Client: The target is a nuclear transport factor 2 family protein from Bacteroidota: MKINVPKDCDNAPKRKIIRDFIIAWFKKEWSDIENIIEDEFQFRIVGKQTVENKKDLQKYLQNGVEVTTLTIDEVLSHGKFGACNGSVELNKQTIDFAYFFSFKSAGKNTVTKISEYKIPCKN

The starting antibody Fv is: VH: QVQLQESGPGLVKPSQTLSLTCSFSGFSLNHPDVSVGWIRQPSGKGLEWLAYIYPDDEKEYNPSLKSRLTISKDTSKNQVSLKITSVTAADTAVYFCARTFYDGFDYWGQGTLVTVSS VL: DIQMTQSTSSLSASVGDRVTITCRASQRIHDLLAWYQQKPGKAVKLLIYYANRLQSGVPSRFSGSGSGTDYTLTISSLQQEDFATYFCQQSFDWPDTFGQGTKLEIK

Modelled complex:
Amino acid sequence: MKINVPKDCDNAPKRKIIRDFIIAWFKKEWSDIENIIEDEFQFRIVGKQTVENKKDLQKYLQNGVEVTTLTIDEVLSHGKFGACNGSVELNKQTIDFAYFFSFKSAGKNTVTKISEYKIPCKN
Amino acid sequence: QVQLQESGPGLVKPSQTLSLTCSFSGFSLNHPDVSVGWIRQPSGKGLEWLAYIYPDDEKEYNPSLKSRLTISKDTSKNQVSLKITSVTAADTAVYFCARTFYDGFDYWGQGTLVTVSS
Amino acid sequence: DIQMTQSTSSLSASVGDRVTITCRASQRIHDLLAWYQQKPGKAVKLLIYYANRLQSGVPSRFSGSGSGTDYTLTISSLQQEDFATYFCQQSFDWPDTFGQGTKLEIK
Repeated sequence: MKINVPKDCDNAPKRKIIRDFIIAWFKKEWSDIENIIEDEFQFRIVGKQTVENKKDLQKYLQNGVEVTTLTIDEVLSHGKFGACNGSVELNKQTIDFAYFFSFKSAGKNTVTKISEYKIPCKN
Repeated sequence: QVQLQESGPGLVKPSQTLSLTCSFSGFSLNHPDVSVGWIRQPSGKGLEWLAYIYPDDEKEYNPSLKSRLTISKDTSKNQVSLKITSVTAADTAVYFCARTFYDGFDYWGQGTLVTVSS
Repeated sequence: DIQMTQSTSSLSASVGDRVTITCRASQRIHDLLAWYQQKPGKAVKLLIYYANRLQSGVPSRFSGSGSGTDYTLTISSLQQEDFATYFCQQSFDWPDTFGQGTKLEIK
């Protein structure tokens, strides 16, 4: 998998966590990111469902598409919130994404809520 | 220029409340990613984090000491205060205040020694 | 709580030596690790944040490395003023915790 990420790595911990989470997420490396997510969390698959336990979230991740290229465009954070956008490429398709993160607090870097937005695009 | 300075009583008797004040300059506690915290170091021992406070009045306490700690701020005076109730000899330490804006405490005060002795 | 372990409590070295100090976390901390220098009678000084970022005003002979659970502070050519106690701290999850410290002494 080819990975294109922002080179301007701001020194904000939440932006680092978001970037690394998304890389590991699309690599399907659950063990690398499991402890970022609080035991009591929400993962909202926007337009479909909300996942609230780690076993089901891991299953959702493992059943996801295999991507050839990951591009992260912007990574932002402010207080206990963060977001990123970008795209992933498959053989025939590009999927644009955005992820919104709620962290436990402004001072803590574990996550209580993620909202996933995915938009397939025609090639 | 960022500076922090601790002030405290020097000597406190057992069972009393220890009150500490951190006065700071060169920044304000109004950015959501900035905090001021308290750390202590007993003689010859390691560092123990005590508490953080943020501009939105969010507070974090070391769980081992939580019932005895109160952190507060006076934003207009650029001050942060810490109270520790029911002190014992185990609370004898150098007390530091420090700022965090990124990962880590980037500016520290010089520390103030507090001795708990009857 | 995330436990931070510095396996060496003291280390003897000479001026000009390359010195490494290690720190291990009890779980992944996602590079949210800082290194500090403490000298008696002086304010504690931040050296490295985000595992490998040099704080402004810190000499370039200091560097940080590592990932996951294992992190290292390196001093490439030890100077007289570098004899001090060094400790790591994680800020990934509450409460923040510190390593026990490594005292760097003149040989």

Consultant: All structures and binding outcomes here are computed from models of the complex, not measured.

Client: Numbering each chain sequentially, with H: and L: for the binder's heavy and light chains and no prefix for the target, what happens with glutamate in place of H:Asp33 and threonine in place of L:Trp94?

Consultant: H:Asp33 in CDR-H1 only grazes Gly79, while L:Trp94 in CDR-L3 rests against Lys108. Predicted affinity rises, and this variant becomes the template, the design on which further replacements are made. The longer glutamate hydrogen-bonds to the Gly79 backbone. The threonine makes little contact, but L:Asp93 and L:Asp96 gain salt bridges to Lys104 and Lys108, respectively. Extra reach in one loop or less bulk in the other could explain the gain.

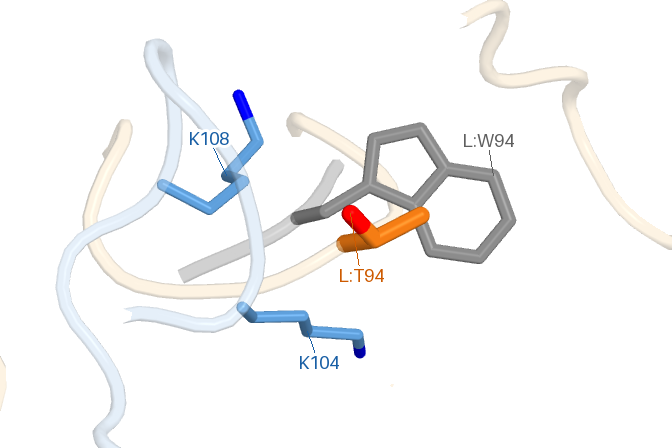
Threonine in place of L:Trp94 near target Lys104 and Lys108, with the old side chain gray, the new one orange and target residues blue. Each close-up shows one of several predicted models, with close polar atoms joined by dashes; the text goes by what most predictions agree on, which may be fewer bonds.

Client: What about phenylalanine in place of both H:Tyr54 and L:Arg28?

Consultant: H:Tyr54 in CDR-H2 lies against Ser105, Ala106 and Gly107. L:Arg28 in CDR-L1 forms a salt bridge with Asp32, and its backbone hydrogen-bonds to Asn35. Predicted affinity falls sharply, so the template stays. The binder cannot be placed reliably on the target, which leaves no contacts to explain the drop or show which replacement is responsible.

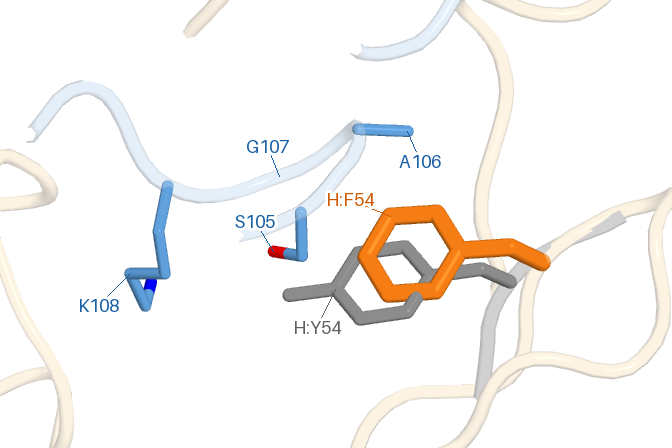
Phenylalanine in place of H:Tyr54, with target residues Ser105 to Lys108.

Client: And tyrosine in place of L:Asp96?

Consultant: This CDR-L3 aspartate pairs with Lys108. Predicted affinity is much higher with tyrosine, which joins the template. It hydrogen-bonds to the Gly107 backbone, while H:Tyr52 settles against Gly107 and bonds to that backbone and to Ser105. A closer fit around this target loop probably outweighs the lost salt bridges to Lys108 and, from L:Asp93, to Lys104.

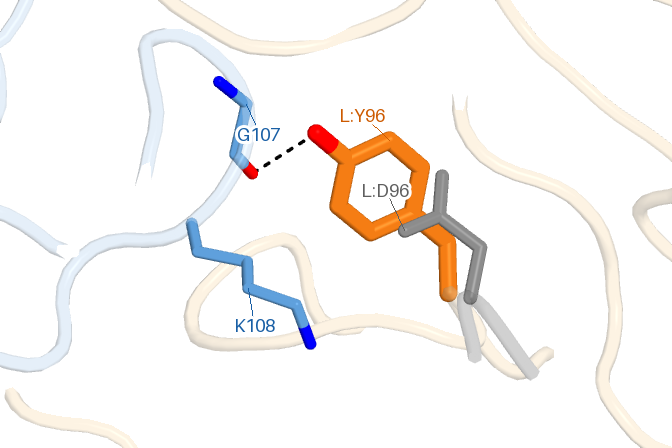
Tyrosine in place of L:Asp96, with target Gly107 and Lys108.

Client: How does the variant with threonine in place of H:Tyr54 and serine in place of L:His30 fare?

Consultant: H:Tyr54 covers Ala106 and Gly107. L:His30 in CDR-L1 sits against Ile17 and Ile36 and hydrogen-bonds to Asn35. Predicted affinity is far lower, and neither replacement is kept. Both smaller side chains merely brush the target, and Asn35 loses its bonds to the histidine and L:Gln27. The rings likely fill space that short polar groups cannot, though their separate contributions are unknown.

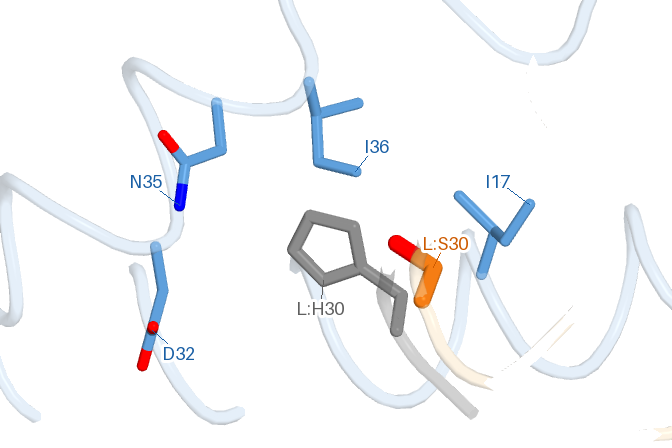
Serine in place of L:His30, with target Ile17, Asn35 and Ile36.

Client: What comes of glutamine in place of H:Asp103 with glycine in place of L:Asp31?

Consultant: H:Asp103 in CDR-H3 has no consistent target contact, whereas L:Asp31 in CDR-L1 forms a salt bridge with Lys16. Predicted affinity rises, and both replacements enter the template. The glutamine fits against Pro13 and Gly107 and hydrogen-bonds to Asn109 and the Ala106 backbone, while the glycine gives up the salt bridge. An amide that reaches farther and can donate hydrogen bonds plausibly suits this spot, but the pair must share the credit.

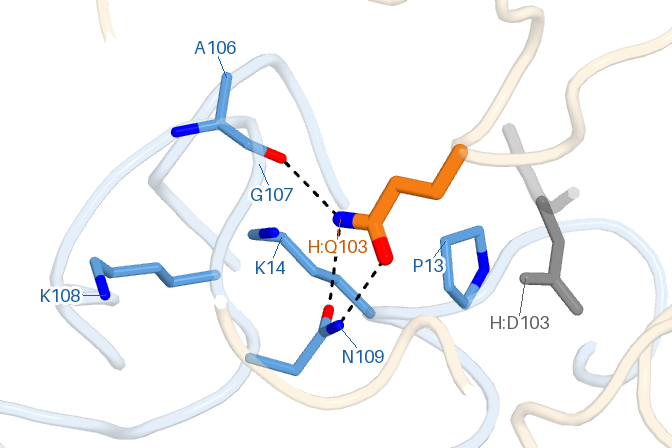
Glutamine in place of H:Asp103, with target Pro13, Ala106, Gly107 and Asn109.

Client: What does histidine in place of H:Glu58 do?

Consultant: That CDR-H2 glutamate hydrogen-bonds to Ser105 and the backbone of Ala106 and Gly107. Predicted affinity falls steeply, so glutamate stays. Histidine touches Ser105 without making those bonds, and H:Gln103 loses several contacts too. A carboxylate can accept several hydrogen bonds at once, an arrangement the ring probably cannot reproduce.

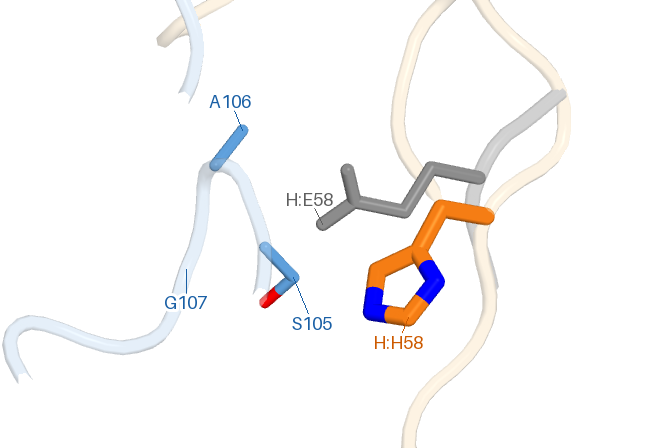
Histidine in place of H:Glu58, with target Ser105, Ala106 and Gly107.

Client: And phenylalanine in place of H:Tyr102?

Consultant: H:Tyr102 in CDR-H3 leans on Ala12 and Pro13. Predicted affinity is essentially unchanged, and the template keeps tyrosine. Phenylalanine makes the same contacts, suggesting that the hydroxyl adds little.

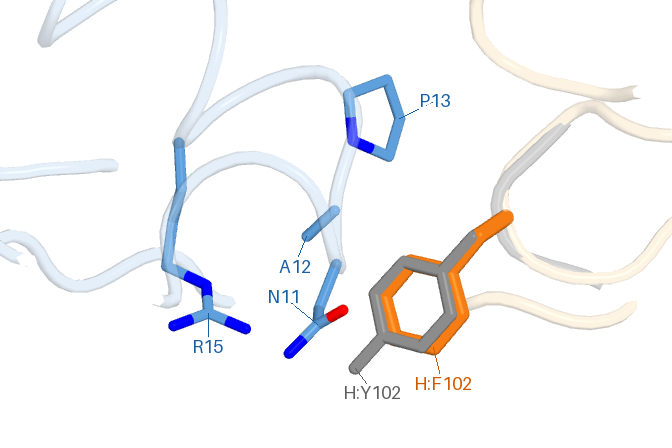
Phenylalanine in place of H:Tyr102, with target Asn11, Ala12, Pro13 and Arg15.

Client: How about serine in place of L:Arg28?

Consultant: The arginine lies against Asp32 on a target helix and pairs with its charge, while its backbone bonds to Asn35. With serine, predicted affinity is much lower, so arginine remains. Only the backbone bond survives, and both H:Tyr102 and H:Gln103 lose contact with Pro13. The salt bridge appears to be an anchor that also helps seat the rest of the binder.

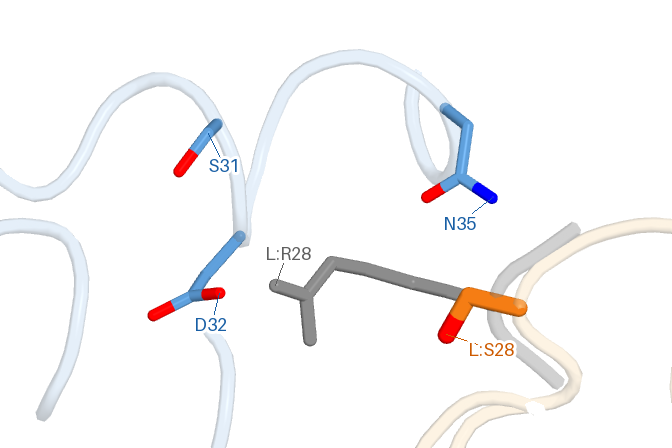
Serine in place of L:Arg28, with target Ser31, Asp32 and Asn35.

Client: What happens with tyrosine in place of H:Glu58?

Consultant: The template's glutamate holds the stretch from Ser105 to Gly107 through hydrogen bonds. There is a large fall in predicted affinity, and the variant is set aside. Tyrosine only rests against Ser105, and H:Gln103 loses its hold on Pro13, Ala106 and Gly107. A broader ring seems no substitute for the carboxylate's bonds.

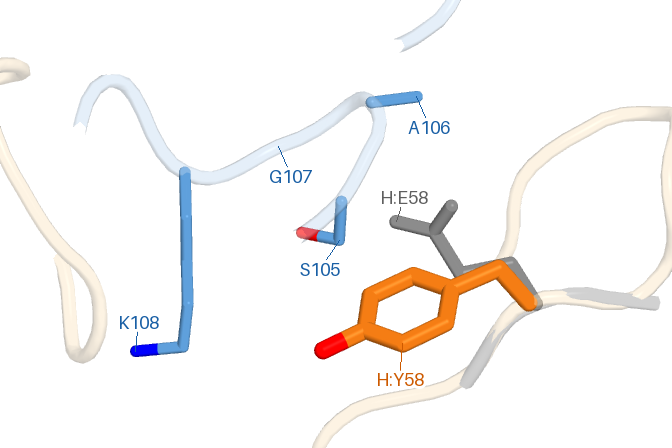
Tyrosine in place of H:Glu58, with target residues Ser105 to Lys108.

Client: What about leucine in place of H:Tyr52 together with asparagine in place of L:Asp93?

Consultant: H:Tyr52 in CDR-H2 bonds to Ser105 and touches Gly107. L:Asp93 in CDR-L3 pairs with Lys108 but sits near the like-charged Glu38. Predicted affinity is lower, and the template stands. Leucine finds no lasting contact, and H:Glu58 lets go of Ser105. The asparagine lies against Lys108 and bonds to the Asn109 backbone. Losing the Ser105 bonds or the salt bridge may cost more than easing the repulsion returns.

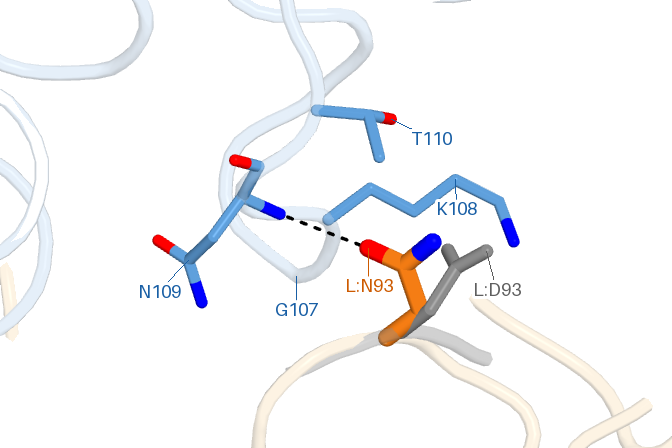
Asparagine in place of L:Asp93, with target residues Gly107 to Thr110.

Client: And tyrosine in place of L:Gly31?

Consultant: The glycine has only faint contact with Lys16. Predicted affinity falls, so glycine is retained. Tyrosine scarcely reaches Asp20. Although L:Tyr49 and L:Tyr50 gain contacts, H:Gln103 loses its bonds to Ala106 and Asn109, so the added bulk may shift the binder away from that loop.

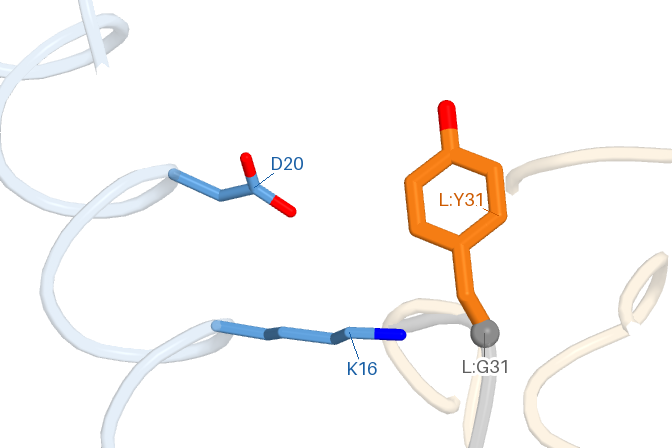
Tyrosine in place of L:Gly31, with target Lys16 and Asp20.

Client: What does lysine in place of H:Glu58 give?

Consultant: The glutamate's partners are Ser105, Ala106 and Gly107. Predicted affinity is far lower than the template's, and lysine is not adopted. It just skims Ser105, while H:Tyr52 and H:Tyr54 stop resting on Gly107. Lysine's charged amine donates hydrogen bonds where this loop seems to need an acceptor, which fits the histidine and tyrosine results.

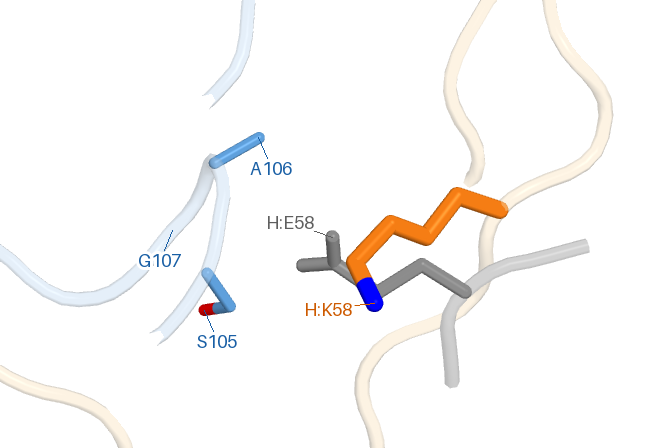
Lysine in place of H:Glu58, with target Ser105, Ala106 and Gly107.

Client: How do tryptophan in place of H:Pro55 and aspartate in place of H:Tyr102 fare together?

Consultant: H:Pro55 in CDR-H2 has no regular target partner, and H:Tyr102 covers Ala12 and Pro13. Predicted affinity falls, and neither is carried forward. Tryptophan also finds no partner, aspartate only grazes Asn11 to Pro13, and H:Glu58 loses its bonds to Ser105 and Gly107. The cause could be a charge facing a nonpolar patch, a CDR-H2 reshaped without its proline, or both.

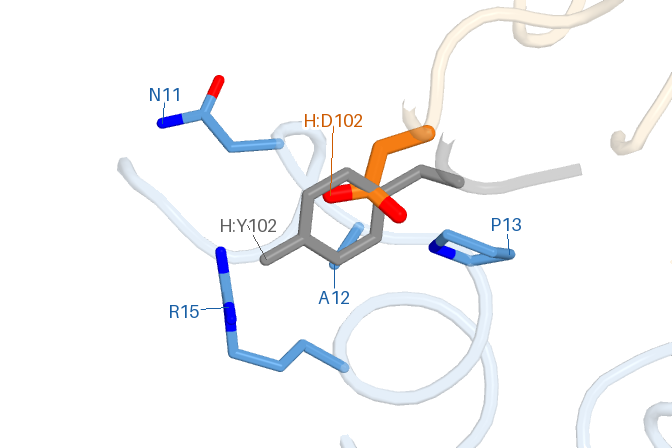
Aspartate in place of H:Tyr102, with target Asn11, Ala12, Pro13 and Arg15.

Client: What about isoleucine in place of L:Leu32 and tryptophan in place of L:Tyr50?

Consultant: L:Leu32 in CDR-L1 nestles among Pro13, Ile17 and Asn109, and L:Tyr50 in CDR-L2 lies along Asp10, Ala12 and Pro13. Predicted affinity is lower, leaving the template as it is. Tryptophan spreads farther, reaching Cys9 and Lys16, but isoleucine misses Asn109 and H:Gln103 parts from Gly107. Wider coverage apparently does not offset a looser fit at that loop, though neither replacement can be blamed alone.

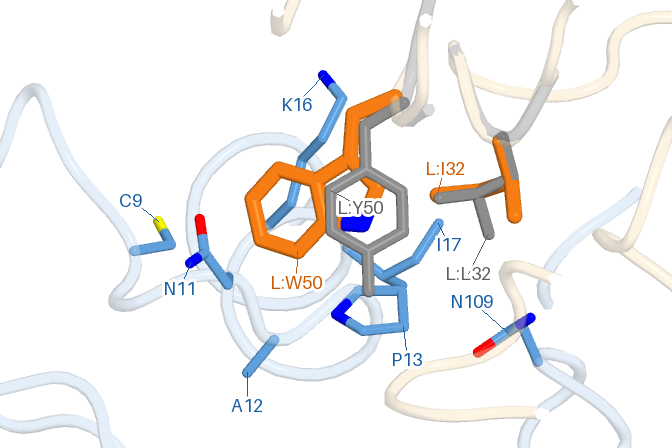
Tryptophan in place of L:Tyr50 and isoleucine in place of L:Leu32, with target Cys9, Pro13, Lys16, Ile17 and Asn109.

Client: Which design is best overall?

Consultant: The template carrying H:Glu33, H:Gln103, L:Gly31, L:Thr94 and L:Tyr96, whose predicted affinity is much higher than the starting design's: VH: QVQLQESGPGLVKPSQTLSLTCSFSGFSLNHPEVSVGWIRQPSGKGLEWLAYIYPDDEKEYNPSLKSRLTISKDTSKNQVSLKITSVTAADTAVYFCARTFYQGFDYWGQGTLVTVSS VL: DIQMTQSTSSLSASVGDRVTITCRASQRIHGLLAWYQQKPGKAVKLLIYYANRLQSGVPSRFSGSGSGTDYTLTISSLQQEDFATYFCQQSFDTPYTFGQGTKLEIK

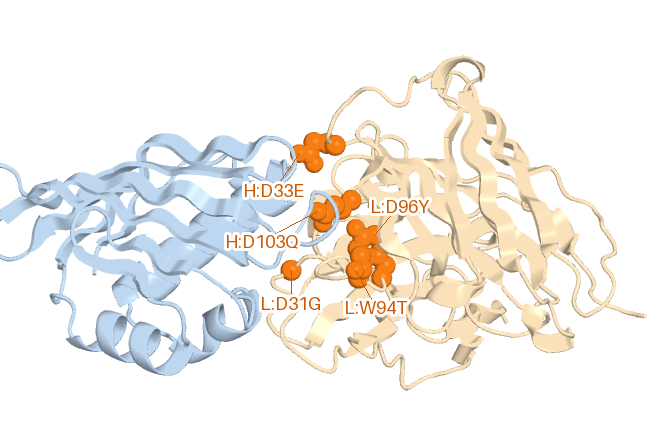
The whole final complex, with the target pale blue, the binder pale orange and side chains that differ from the start as orange spheres.

Client: So what does this target want from a binder?

Consultant: The predictions favor hydrogen-bonding partners for the loop from Ser105 to Asn109, especially its backbone. The clearest cases are the carboxylate of H:Glu58 and the polar aromatic side chain of L:Tyr96. H:Tyr52, H:Tyr54 and H:Gln103 surround the same loop, though their support comes from paired replacements.

On the helical surface, the models favor the long, positive L:Arg28 opposite Asp32, with L:His30, L:Leu32 and L:Phe92 supplying rings and nonpolar bulk around Ile17. Over Ala12 and Pro13, H:Tyr102 and phenylalanine serve about equally.

They argue against rings or a positive charge in place of H:Glu58, a short neutral residue in place of L:Arg28, and a bulky ring in place of L:Gly31. More tentatively, they discourage trading interface rings for small side chains, or adding contacts elsewhere at the expense of the Ser105 to Asn109 loop.